# How a helical minibinder meets isonitrile hydratase

## The target and its site

The target is isonitrile hydratase from Pseudoalteromonas, an enzyme that adds water to isonitriles to give N-substituted formamides. The chain used here may be only one domain of it.

Target sequence: MEVGIFIYDGAECLDFCGPFEVFNTAKRFIETPINVSLVAPSHVPVTSRGGMSVNPHYSIYSHPKFDLLIVVGGLHHQICGDHNVLNWLAETANHTSQCASVCTGVFLYAEAGLIDGKRVTTHWQDIDDLREQYPSLEVVEDVRFVMDQNFTSSAGISAGIDMSLELVKKRFGQSVARKTATQMDYDWPRS

The binder is a 65-residue helical minibinder, and the first template is this design.

Starting binder: SRARAQKFYRLYDAFKAAYFRIKRGRPAPEIKAILDELYEYYDPDMRLQRAKYELARRQFRELQQ

A model of the two together, with the target as the first chain:
Amino acid sequence: MEVGIFIYDGAECLDFCGPFEVFNTAKRFIETPINVSLVAPSHVPVTSRGGMSVNPHYSIYSHPKFDLLIVVGGLHHQICGDHNVLNWLAETANHTSQCASVCTGVFLYAEAGLIDGKRVTTHWQDIDDLREQYPSLEVVEDVRFVMDQNFTSSAGISAGIDMSLELVKKRFGQSVARKTATQMDYDWPRS
Amino acid sequence: SRARAQKFYRLYDAFKAAYFRIKRGRPAPEIKAILDELYEYYDPDMRLQRAKYELARRQFRELQQ
Repeated sequence: MEVGIFIYDGAECLDFCGPFEVFNTAKRFIETPINVSLVAPSHVPVTSRGGMSVNPHYSIYSHPKFDLLIVVGGLHHQICGDHNVLNWLAETANHTSQCASVCTGVFLYAEAGLIDGKRVTTHWQDIDDLREQYPSLEVVEDVRFVMDQNFTSSAGISAGIDMSLELVKKRFGQSVARKTATQMDYDWPRS
Repeated sequence: SRARAQKFYRLYDAFKAAYFRIKRGRPAPEIKAILDELYEYYDPDMRLQRAKYELARRQFRELQQ
């Protein structure tokens, strides 16, 4: 399983560290490999919202094919206007069986035209913004994540951990997901 | 320009923070000044900025009621 996590300058730390830790922990409980990689707009370090410097594994110009693509939130406004990123996201998502967002990462998928009419969520402060900008979306409030076929969107920051455990369950079964949550000492609600 | 767009987005996030402070019953007297400065950096030819500015204006009017 190849998991790509898209990060950019201003990305929220737990938006990418949460899913990164979940899938890396899950691989302890399966016979097949899981590779989890950070993908950035270029081959230079990304500065997170909190000021952490992060070396990406890949750029949008050179990476393996992904089975799961996760787009994270943070200070997303400027990157939503980057046509190179949006064109890459549209092309890559069309060849990826499962796509997901954390927090405001859903705004990138929406701007790329990939999720028109889908049921989605985002961070509680950004619900009104999401509805205003993308009227075709069915925006759901007061949930930690929403699955709509092959697209899953999570609410704020820590909700990305809940979503990632659900994606582990979907791919590898409930036993692997429960073992992963237990290993992380994470109180994962019954699904 | 890119620098002007970055300023607009920083002001928009500052407006949103002030808006939710007021919604939670805390004062944010700076909110009008932030909205006024947001207009100074607003580019009406950019769709993403139009949607954000229109929402901010509507939210500010809501607070005045």

The structures and the binding outcomes below are all computed; they are plausible, but nothing here has been measured.

The site on the target is mostly helical. At one end sit His77, Gln78 and Cys80, with Phe107 and Glu111 close by. At the other is a strongly acidic stretch, Asp126, Asp128, Asp129 and Glu132, flanked by Trp124, Gln125 and Gln133. Loop residues Leu75 and Tyr134 lie at the margins.

The binder answers with two helices. From helix 1, Tyr9, Tyr12 and Asp13 reach the target's His77, Lys16 pairs with Asp126, and Phe20 covers Trp124 and Gln125. From helix 3, Arg47, Leu48, Ala51, Lys52, Leu55 and Arg58 run from Glu111 and Cys80 across to Asp129 and Glu132. Each trial changes the template, meaning the best design so far, and is judged against it.

## The start of helix 1 and the middle of helix 3

Trial 1 makes the mutation p.Arg2Tyr, near the start of helix 1. It scores about level with the template, which stays as it was. In the template, the binder's Arg2 has only a marginal contact with the target's Gln78, while Tyr2 lies against that residue properly. One more contact with a single polar side chain at the edge probably adds little.

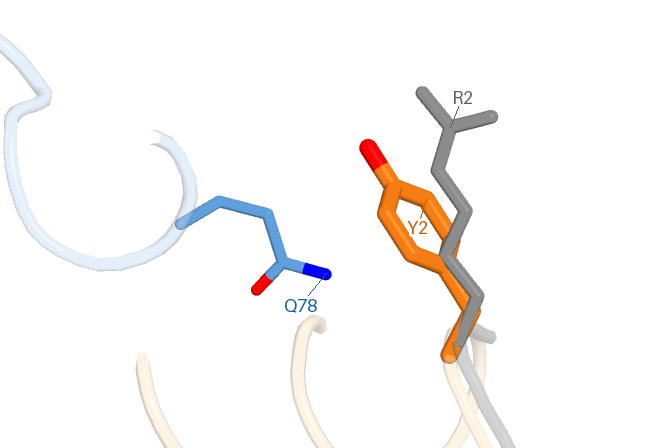
Close-up of p.Arg2Tyr, with the old side chain in gray, the new one in orange and the target's Gln78 in blue. In every panel, a dashed line is a polar contact in that particular model; some don't hold up in repeat predictions, and the text doesn't count them.

Trial 2 makes the mutation p.Leu48Phe, on helix 3. The variant is superior by the score and becomes the new template. Leu48 touches only the target's Cys80, whereas Phe48 reaches His77, Cys80, Phe107 and Gln133, and its backbone hydrogen-bonds to Gln133. The neighboring Arg47 also gains a hydrogen bond to Gln133. A likely reason is that the larger, aromatic side chain covers more of a patch that itself contains aromatic residues.

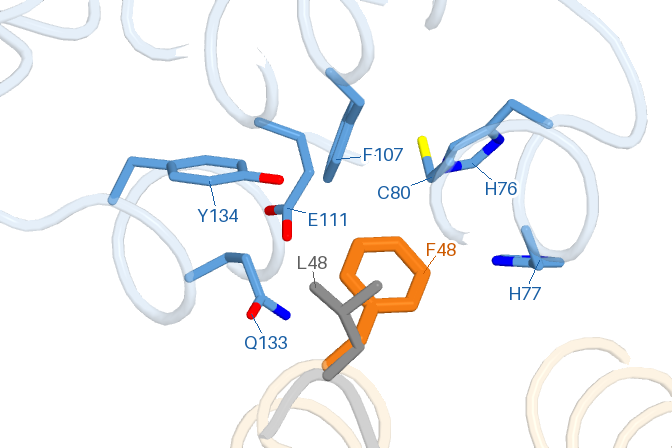
Close-up of p.Leu48Phe, with the target's His76, His77, Cys80, Phe107, Glu111, Gln133 and Tyr134 drawn.

Trial 3 makes the mutation p.Ala51Ser, one helical turn beyond Phe48. It is predicted to bind worse, so the template keeps Ala51. The alanine rests against the target's Gln133; the serine hydrogen-bonds to it instead. Meanwhile Phe48 loses its contact with Phe107 and its backbone hydrogen bond to Gln133. The new polar contact apparently does not pay for those losses.

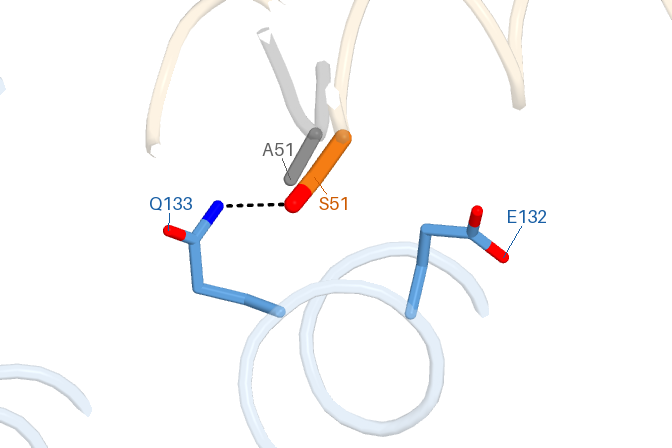
Close-up of p.Ala51Ser, with the target's Glu132 and Gln133 drawn.

## Around His77 and Gln133

Trial 4 makes the mutation p.Tyr9Leu, on helix 1. By the score it is far inferior, and the template stands. Tyr9 lies against the target's His77 and Gln78. With leucine, the prediction does not settle on a reliable placement, so there are no new contacts to compare. Since leucine is also nonpolar, the loss may come from the missing aromatic ring or hydroxyl, but this trial cannot separate the two.

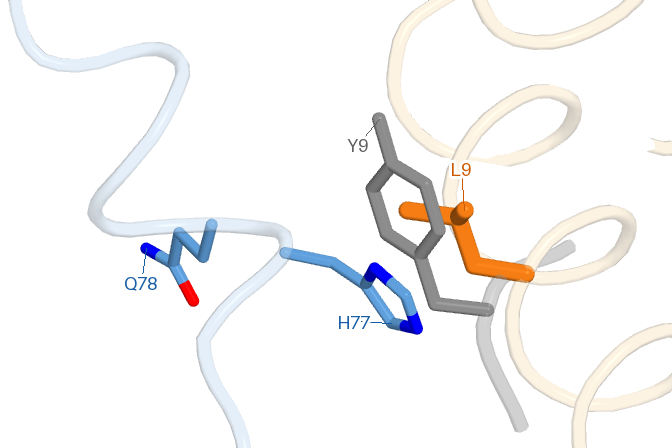
Close-up of p.Tyr9Leu, with the target's His77 and Gln78 drawn.

Trial 5 makes the mutation p.Ala51Val, returning to the helix 3 position beside Gln133. This variant is predicted to bind better and is carried forward, so the template now holds both Phe48 and Val51. Val51 keeps the contact with the target's Gln133 and adds one with Glu132. The side chain of Arg47 gains a hydrogen bond to the backbone of Gln133, while Tyr12 loses its contact with Asp129. A modestly larger nonpolar side chain seems to suit this spot, where serine's added polarity did not.

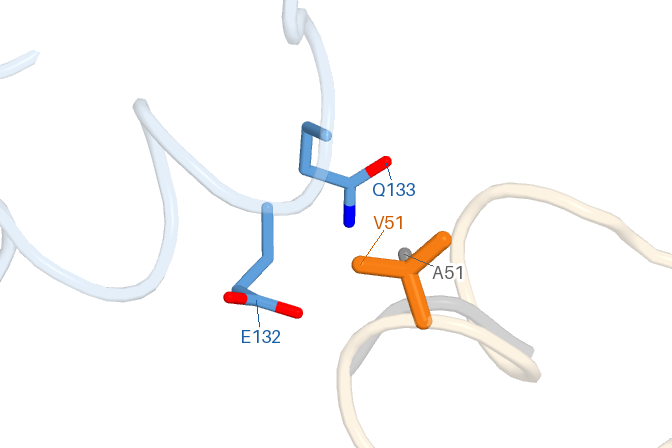
Close-up of p.Ala51Val, with the target's Glu132 and Gln133 drawn.

## The acidic stretch and Trp124

Trial 6 makes the mutation p.Arg58Ala, toward the far end of helix 3. The variant is much inferior by the score, and Arg58 stays. In the template, Arg58 forms a salt bridge with the target's Glu132; Ala58 makes no lasting contact at all. The whole binder also settles differently, with Arg47 losing its hydrogen bond to the backbone of Gln133 and Leu55 its contact with Glu132. Removing a positive charge that faces an acidic residue is the probable cause.

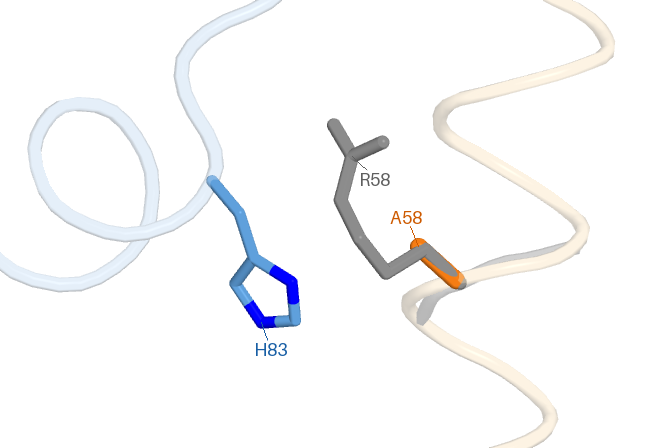
Close-up of p.Arg58Ala, with the old binder laid onto the new pose and the target's His83 drawn.

Trial 7 makes the mutation p.Phe20Tyr, on helix 1. There is no real difference by the score, and the template is unchanged. Both side chains cover the target's Trp124 and Gln125. Tyr20 adds a hydrogen bond to Asp128, and the binder's Gln59 gains one to the same residue. Keeping the aromatic ring probably keeps the predicted binding level, though the contacts do not explain why two extra hydrogen bonds bring no gain.

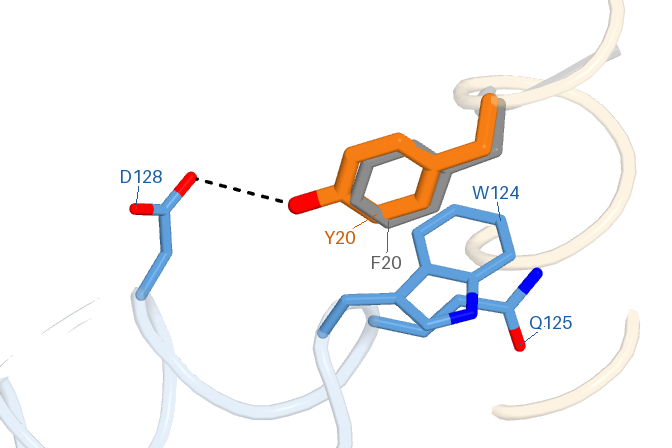
Close-up of p.Phe20Tyr, with the target's Trp124, Gln125 and Asp128 drawn.

Trial 8 makes the mutation p.Lys52Asp, in the middle of helix 3. It is predicted to bind far worse, and the lysine is retained. Lys52 lies along the target's His77 and forms a salt bridge with Asp129. With aspartate the binder has no dependable predicted placement. The likely reason is charge: the mutation swaps an attraction to Asp129 for a repulsion.

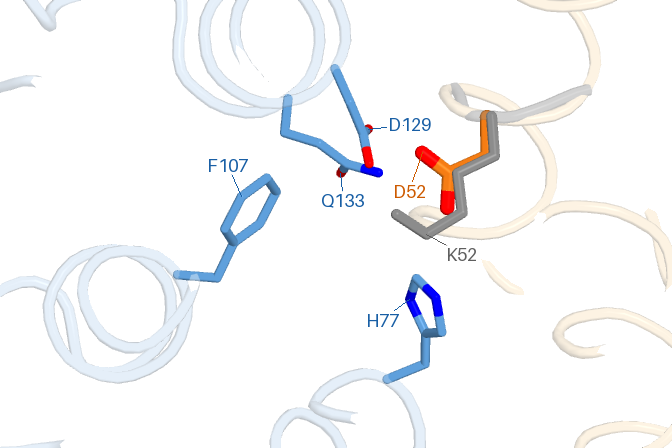
Close-up of p.Lys52Asp, with the variant laid onto the earlier design's pose and the target's His77, Phe107, Asp129 and Gln133 drawn.

Trial 9 makes the mutation p.Phe20Val, back on helix 1. The score puts it far below the template, which does not change. Val20 still touches the target's Trp124 but no longer Gln125. Tyr12 exchanges its contact with His77 for one with Asp129, and Gln59 gains a hydrogen bond to Asp128. A small side chain without a ring presumably covers too little of this surface.

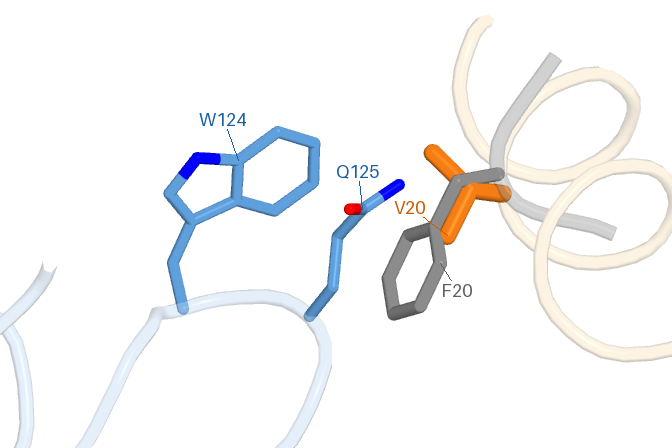
Close-up of p.Phe20Val, with the target's Trp124 and Gln125 drawn.

## The far end of helix 3 and the Trp124 contact

Trial 10 makes the mutation p.Arg58Lys. It ranks about equal to the template, which keeps its arginine. Lys58 forms the same salt bridge with the target's Glu132 that Arg58 does. Taken with the alanine variant, this suggests that the positive charge matters more here than the exact side chain carrying it.

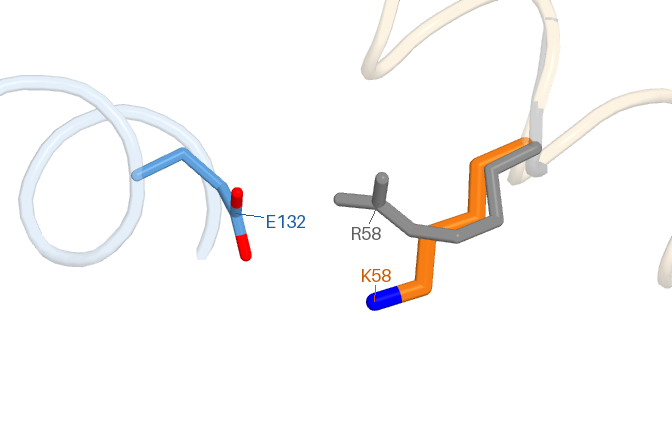
Close-up of p.Arg58Lys, with the target's Glu132 drawn.

Trial 11 makes the mutation p.Phe20Ile. The variant is far inferior by the score, and Phe20 remains. Ile20 still meets both Trp124 and Gln125 on the target, so its own contacts do not account for the size of the drop. Elsewhere, Phe48 loses Phe107 and Leu55 loses Asp129, while Tyr12 gains Asp129. Across the variants at this position, the aromatic ones hold level and the aliphatic ones fall, which points to the ring.

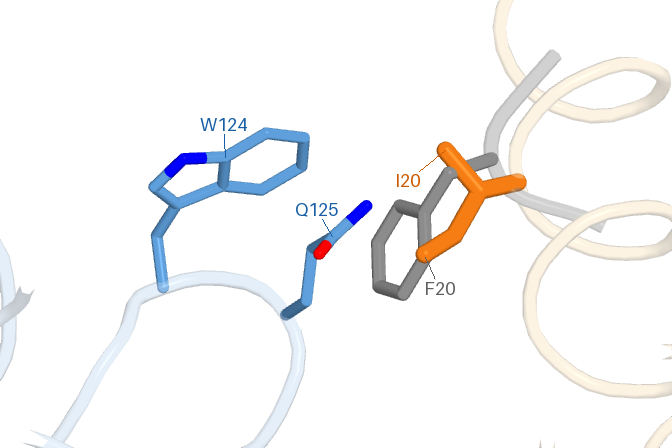
Close-up of p.Phe20Ile, with the target's Trp124 and Gln125 drawn.

## Leu55, Asp13 and their neighbors

Trial 12 makes the mutation p.Leu55Phe, on helix 3. Its predicted binding is far worse, and the template holds. Leu55 sits against the target's Asp128, Asp129 and Glu132. The phenylalanine variant gives no trustworthy placement, so its contacts cannot be read. Since phenylalanine is nonpolar too, its greater size may be the problem.

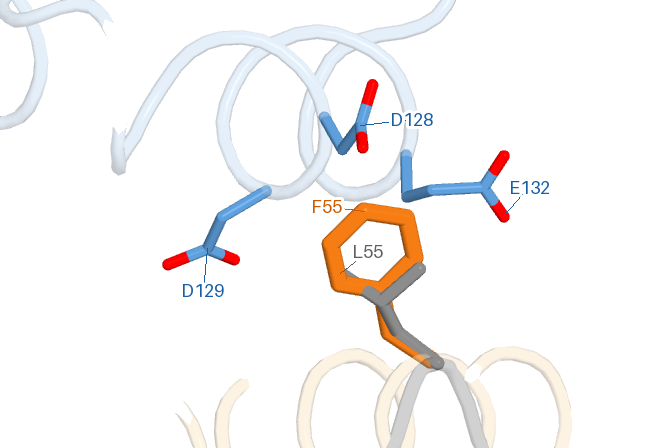
Close-up of p.Leu55Phe, with the variant laid onto the earlier design's pose and the target's Asp128, Asp129 and Glu132 drawn.

Trial 13 makes the mutation p.Leu55Lys. By the score it is greatly inferior, and Leu55 stays. On paper the lysine looks well matched, with salt bridges to the target's Asp129 and Glu132. Arg10, Tyr12 and Asp13 also gain contacts, with Leu75, Asp129 and the target's Arg49 respectively. Against this, Arg47 loses its hydrogen bonds to Gln133, and the backbone of Arg2 loses its own to Gln78. Matching charge evidently does not replace a nonpolar side chain here, though the contacts do not fully explain so large a drop.

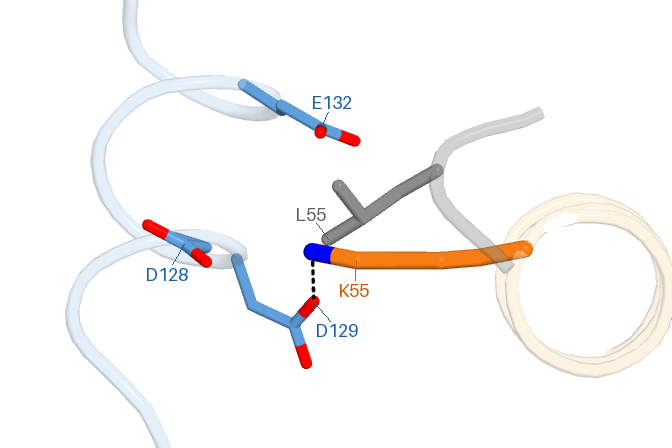
Close-up of p.Leu55Lys, with the target's Asp128, Asp129 and Glu132 drawn.

Trial 14 makes the mutation p.Asp13Glu, on helix 1. It scores much the same as the template, which is left alone. Asp13 hydrogen-bonds to the target's His77. Glu13 keeps that bond, lies against His77 and Leu75, and adds a salt bridge with the target's Arg49. Leu55, however, loses its contact with Glu132, which may offset the gains.

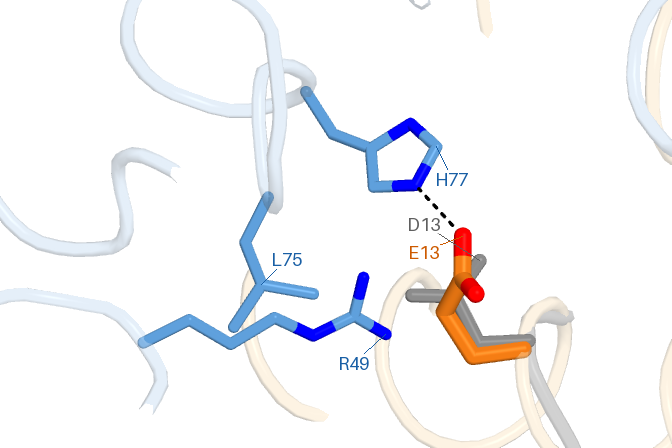
Close-up of p.Asp13Glu, with the target's Arg49, Leu75 and His77 drawn.

Trial 15 makes the mutation p.Leu55Asn. It is predicted to bind far worse, and the template is kept. Again the model finds no reliable placement to compare with leucine's contacts. Asparagine is close to leucine in size, so its polarity is the likelier fault.

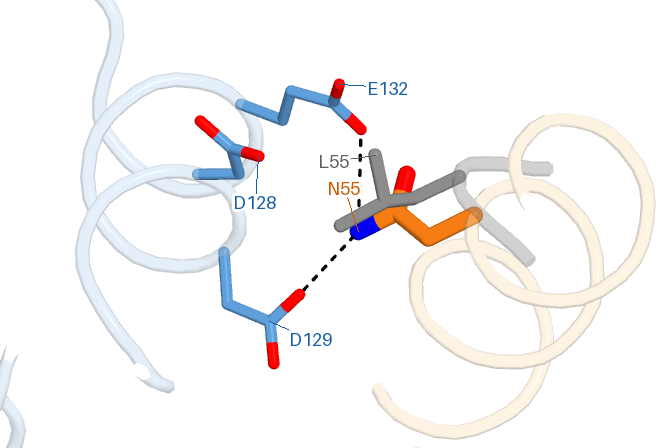
Close-up of p.Leu55Asn, with the target's Asp128, Asp129 and Glu132 drawn.

## The complete interface

The best design overall is the starting binder with p.Leu48Phe + p.Ala51Val, and it is predicted to bind far better than the start.

Final binder: SRARAQKFYRLYDAFKAAYFRIKRGRPAPEIKAILDELYEYYDPDMRFQRVKYELARRQFRELQQ

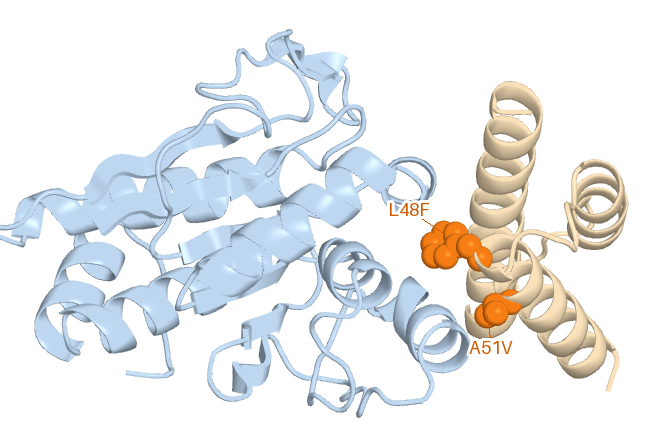
The whole final complex, with the target in pale blue, the binder in pale orange and the side chains that differ from the start shown as orange spheres.

## What this target wants from a binder

The predictions favor a binder that joins nonpolar and aromatic contacts to well-placed positive charge. At position 48, a phenylalanine spanning His77, Cys80, Phe107 and Gln133 is preferred to leucine. At 51, beside Glu132 and Gln133, valine does better than alanine, and serine does worse.

On helix 1, position 20 wants an aromatic ring against Trp124 and Gln125; phenylalanine and tyrosine are about equal, while valine and isoleucine are best avoided. Tyr9 appears important against His77 and Gln78, although leucine is the only replacement tried.

Facing the acidic stretch, position 58 needs a positive charge for Glu132, and either arginine or lysine serves. Lys52 suits Asp129, and a negative charge there is to be avoided. Yet acidic surroundings do not make every position a place for charge: at 55, leucine is favored over phenylalanine, lysine and asparagine alike, which suggests limits on both size and polarity.

Positions 2 and 13 are more tolerant of the single changes tried. The extra contacts gained there bring no predicted improvement, a reminder that a longer list of contacts is not by itself a better interface.